# Reviewing nanobody mutations against an Ltp-like lipoprotein domain

This site asks a binder to combine greasy contact with well-placed polar groups, because its helices and loops set aromatic rings and methionines beside amides, a histidine and a glutamate. The target is a putative host cell surface-exposed lipoprotein from Actinomycetota containing an Ltp-like helix-turn-helix domain, and the binder is a 112-residue nanobody.

Target sequence: MTTATPPQSGSPVPETHRAALTKAAVYLGFHPLSKRGLYNQLTSEQGDHFPADAAAYAVEHVAADWRAEALKAAISYRDTMSMDASAIRAQLVSEYGEMFTPDEADYAIANL

Starting nanobody: EVQLVESGGGLVQAGGSLRLSCVASGIYLGHETIAWYRQPPGNERDWVATIKYEVTKYADSVKGRFTVSRDNAKNTLYLQMNSLEPEDTATYYCWDEVFDIWGQGTLVTVSS

All structures here are predictions, and every binding outcome is computed from them, not measured. Numbering runs sequentially along each chain, not by an antibody scheme. Mutations always refer to the binder, and each candidate is built on and compared with the running best.

## L29I and K52R

Binder L29 in CDR1 has no steady target contact, while K52 in CDR2 lies against target Y77 and forms a salt bridge with target E98. The predicted effect is positive, and both mutations carry forward. I29 still makes no steady contact, and R52 keeps the same partners. Arginine's flat, charged tip may suit a ring beside a carboxylate, but neither mutation is isolated.

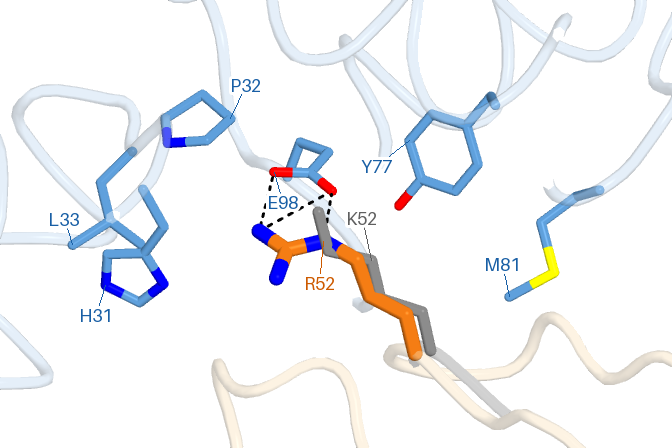
K52R near target Y77 and E98, with the old side chain gray, the new one orange and target residues blue. These views use one predicted model apiece and draw its polar contacts as dashes; the discussion ignores those that don't recur across predictions.

## Y28K and T50R

Binder Y28 in CDR1 rests against target Q41, S44 and Q46, with a backbone hydrogen bond to Q41. T50 in CDR2 touches target M81. The pair has a strongly negative predicted effect. No reliable pose emerges, so any reason is tentative: long cations may be poor substitutes at these uncharged patches.

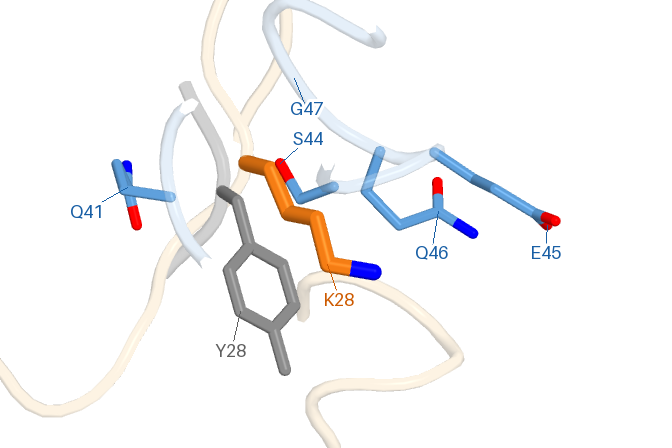
Y28K laid onto the earlier design's pose, near target Q41, S44 and Q46.

## E32M and R52L

Binder E32 in CDR1 only grazes target H31 and Q41, while R52 engages target Y77 and E98. Here the predicted effect is positive, giving a new running best. M32 reaches target Y27, H31, L33 and Q41, and L52 touches target H31 and Y77. Methionine's flexible, nonpolar chain plausibly adds enough packing to offset the lost salt bridge.

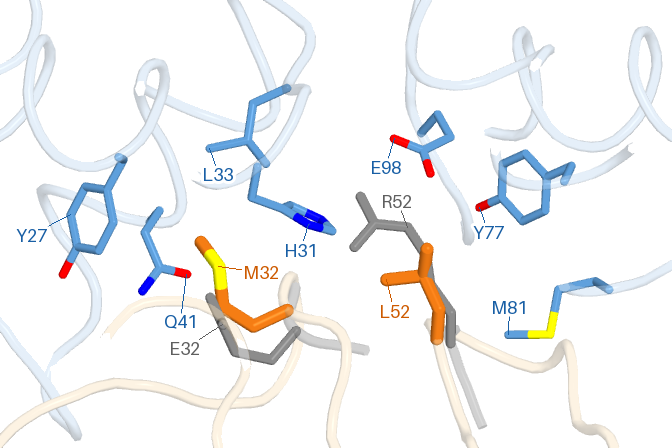
R52L and E32M among target Y27, H31, L33, Q41, Y77 and E98.

## Y28N and Y53M

Binder Y28 covers target Q41, S44 and Q46, and Y53 in CDR2 lies over target G97 and E98. The predicted effect is sharply negative, and the binder cannot be placed with confidence. Losing two broad aromatic surfaces at once may be responsible.

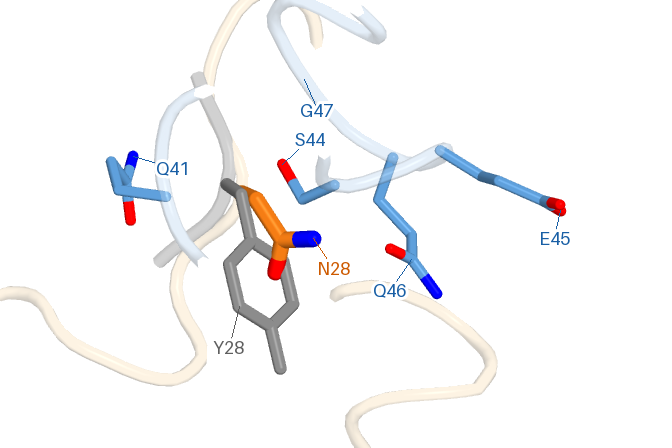
Y28N superimposed on the earlier design's pose, beside target Q41, S44 and Q46.

## L52R and E97D

Binder L52 touches target H31 and Y77, and E97 in CDR3 hydrogen-bonds to target H31. With a positive predicted effect, this candidate becomes the running best. R52 keeps contact with target Y77, restores the E98 salt bridge and hydrogen-bonds to the P32 backbone. The shorter D97 both bonds to and nestles against target H31, so either mutation could contribute.

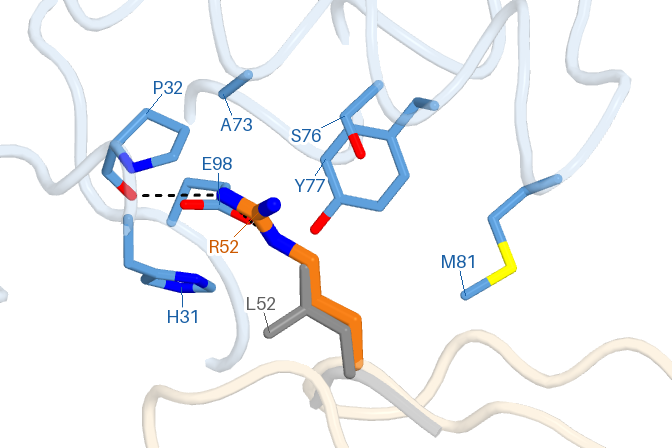
L52R with target H31, P32, Y77 and E98.

## T33M and T50F

Binder T33 in CDR1 scarcely reaches target H31, and T50 touches target M81. The predicted effect is neutral, so the running best stands. Both new side chains contact target T80 and M81. This patch appears to have room for nonpolar bulk without rewarding it.

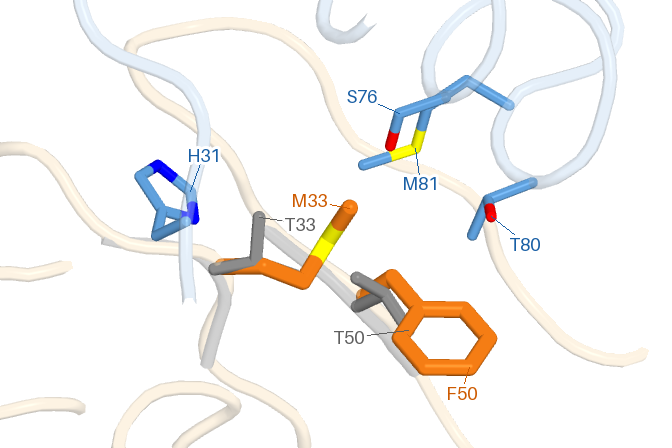
T33M and T50F near target H31, T80 and M81.

## T33H and D97E

Binder T33 brushes target H31, to which D97 hydrogen-bonds. Together the mutations have a large negative predicted effect. H33 meets target H31, but E97 loses steady contact and binder M32 leaves target Y27. Glutamate made that hydrogen bond in an earlier design, so the new histidine may be disturbing the local arrangement.

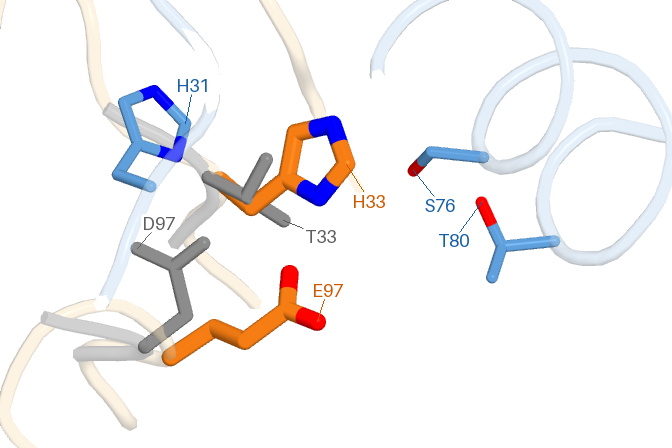
T33H and D97E beside target H31, S76 and T80.

## R52G and Y53F

Binder R52 engages target P32, Y77 and E98, while Y53 covers target G97 and E98. The predicted effect is heavily negative, with no dependable pose. Glycine removes the whole arginine side chain and may loosen CDR2, although the missing tyrosine hydroxyl could also matter.

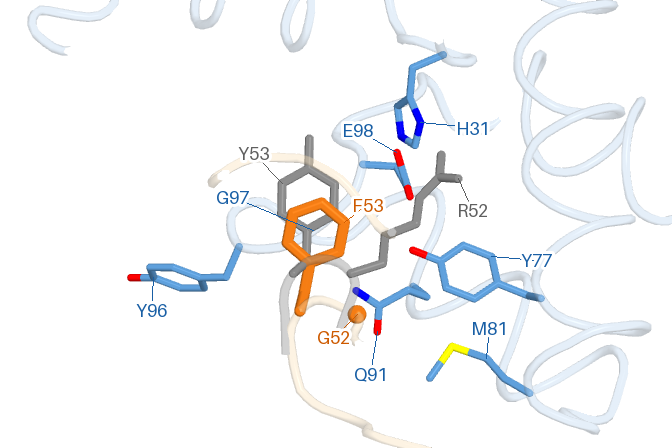
Y53F and R52G near target Y77, G97 and E98.

## M32N and K57G

Binder M32 sits against target Y27, H31 and Q41. K57 in CDR2 touches target M81 and hydrogen-bonds to S82. The predicted effect is negligible, and neither mutation is kept. N32 stays against target H31 and hydrogen-bonds to Q41, while G57 barely reaches M81. The new bond may compensate for lost packing, and the lysine appears dispensable in this pairing.

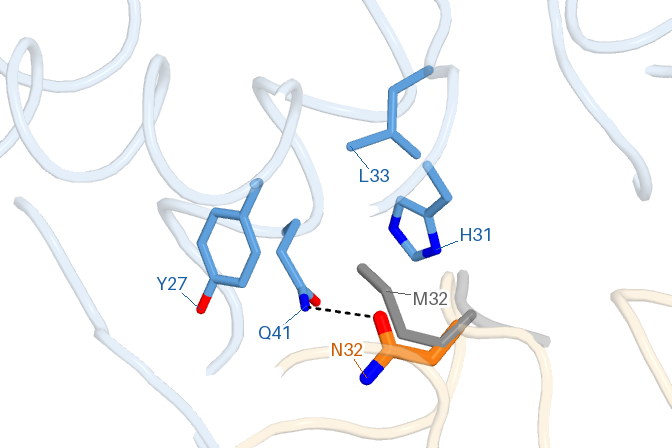
M32N among target Y27, H31, L33 and Q41.

## Y28T and R52K

Binder Y28 spans target Q41, S44 and Q46, and R52 engages target P32, Y77 and E98. This candidate's predicted effect is strongly negative. T28 makes only a hydrogen bond to target S44, and K52 retains Y77 and E98 but misses the P32 backbone. Binder M32 also loses target Y27 and Q41, suggesting that keeping the charge pair cannot make up for a looser CDR1.

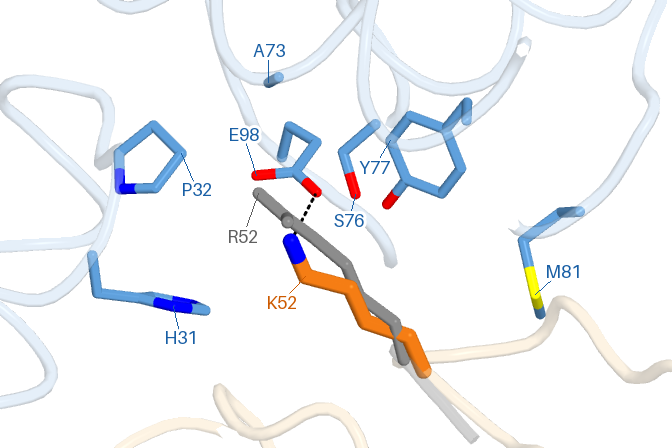
R52K near target P32, Y77 and E98.

## Y28L and V98N

Binder Y28 lies along target Q41, S44 and Q46, and V98 in CDR3 touches target Y27 and H31. The predicted effect is negative. L28 preserves the tyrosine's contacts, while N98 hydrogen-bonds to target H31 but gives up Y27. Binder M32 loses target Y27 and Q41 too, so thinner nonpolar packing may outweigh the added bond.

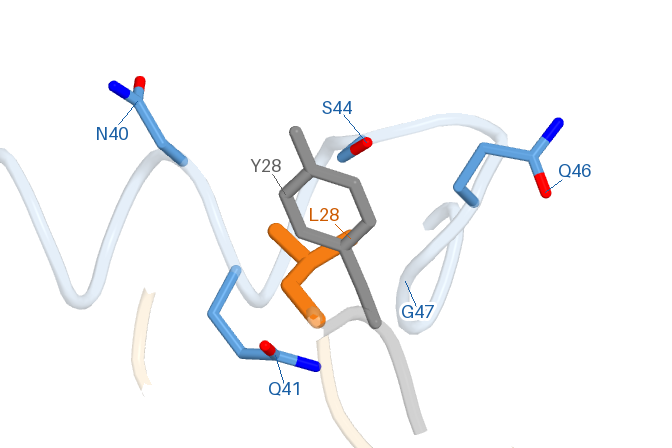
Y28L alongside target Q41, S44 and Q46.

## M32P and V98T

Binder M32 and V98 both contact target Y27 and H31, with M32 also reaching Q41. A large negative predicted effect follows. T98 keeps both partners and adds a hydrogen bond to target H31, but P32 hardly touches the target. Binder H31 and D97 both lose their hydrogen bonds to target H31, possibly because proline's constrained backbone reshapes CDR1.

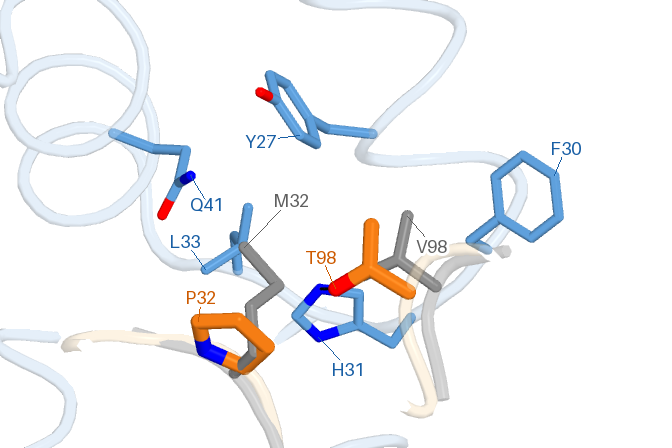
V98T and M32P around target Y27, H31 and Q41.

## M32F and R52N

Binder M32 touches target Y27, H31 and Q41, while R52 engages target P32, Y77 and E98. The predicted effect is steeply negative. F32 keeps methionine's partners and adds target L33, whereas N52 hydrogen-bonds to Y77 but loses P32 and E98. Since leucine was tolerated at 52 without the salt bridge, the short polar side chain or a poorly fitting phenylalanine may be the difficulty.

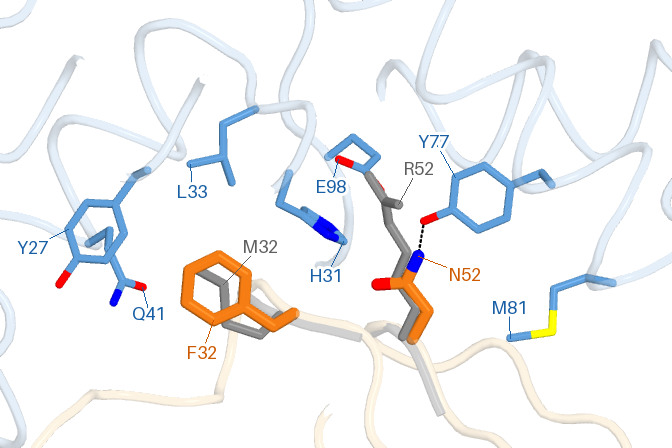
R52N and M32F among target Y27, H31, L33, Y77 and E98.

## Y28L and R52T

Binder Y28 contacts target Q41, S44 and Q46, and R52 contacts target P32, Y77 and E98. The combination's predicted effect is strongly negative, and its placement is uncertain. L28 still gave a pose when paired with V98N, which suggests that the short threonine at 52 adds to the damage.

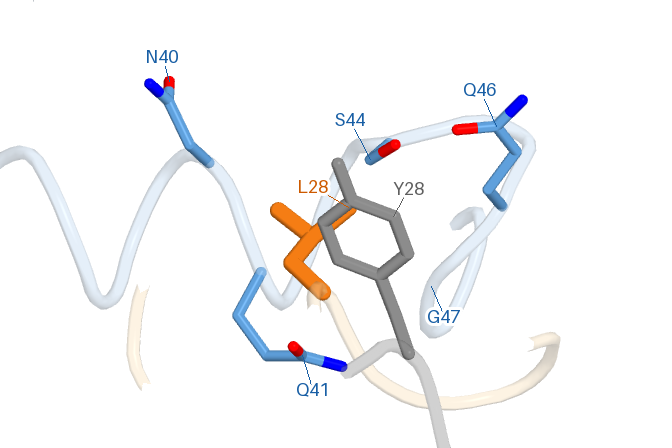
Y28L with target N40, Q41, S44 and Q46.

## Y53F and V55P

Binder Y53 covers target G97 and E98, while V55 in CDR2 sits among target Y77, M81, M83 and Q91. For this pair the predicted effect is large and negative. F53 keeps its partners, but P55 retains only the two methionines. CDR1 contacts slip as well, so proline may shift how the binder sits, though the lost hydroxyl cannot be excluded.

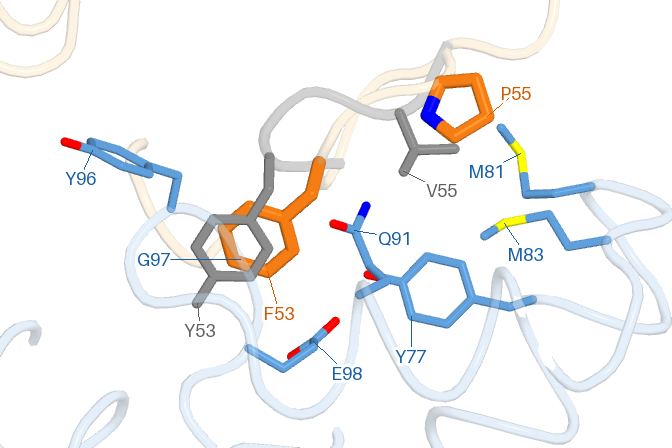
Y53F and V55P near target Y77, M81, M83, Q91, G97 and E98.

## Y28H and R52H

Binder Y28 rests on target Q41, S44 and Q46, and R52 engages target P32, Y77 and E98. The predicted effect is deeply negative. H28 keeps the backbone bond to target Q41 but otherwise touches only S44. H52 contacts target H31 and Y77 and hydrogen-bonds to E98, losing the salt bridge and the P32 bond. Histidine's shorter reach plausibly weakens both patches.

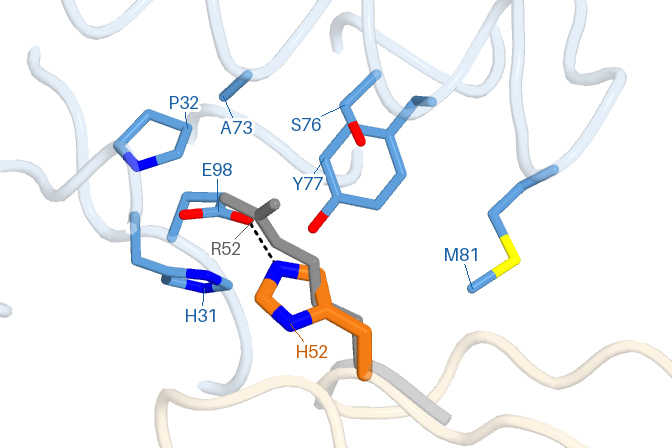
R52H beside target H31, P32, Y77 and E98.

## The resulting design

The best design overall comes from the L52R and E97D candidate and differs from the start by L29I, E32M, K52R and E97D. Its predicted binding is far better than the starting nanobody's, and its interface is modelled with confidence.

Final sequence: EVQLVESGGGLVQAGGSLRLSCVASGIYIGHMTIAWYRQPPGNERDWVATIRYEVTKYADSVKGRFTVSRDNAKNTLYLQMNSLEPEDTATYYCWDDVFDIWGQGTLVTVSS

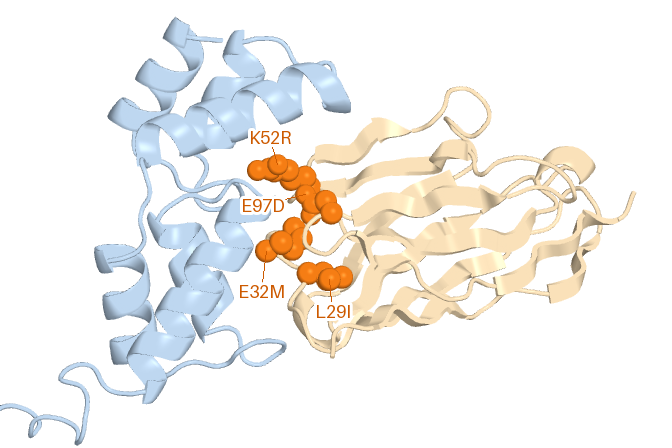
The whole final complex, with the target pale blue, the binder pale orange and side chains that differ from the start as orange spheres.

## What this target wants from a binder

In CDR1, the predictions favor tyrosine at binder position 28, spread across target Q41, S44 and Q46. They favor flexible methionine at 32 against target Y27, H31 and Q41, although a hydrogen-bonding asparagine is tolerated alongside K57G.

In CDR2, they favor arginine at 52, which reaches the target's P32 backbone, Y77 ring and E98 carboxylate together, with leucine a workable alternative. Tyrosine at 53 covers target G97 and E98, and valine at 55 fills the space by target M81 and M83. In CDR3, aspartate at 97 and nonpolar valine at 98 are the preferred partners for target H31.

The predictions disfavor replacing either of those tyrosines, putting glycine or a short polar residue at 52, introducing proline at 32 or 55, and making 98 polar. Extra bulk near target T80 and M81 brings no predicted gain. Because every candidate changes two positions, these preferences are inferences from pairs of mutations.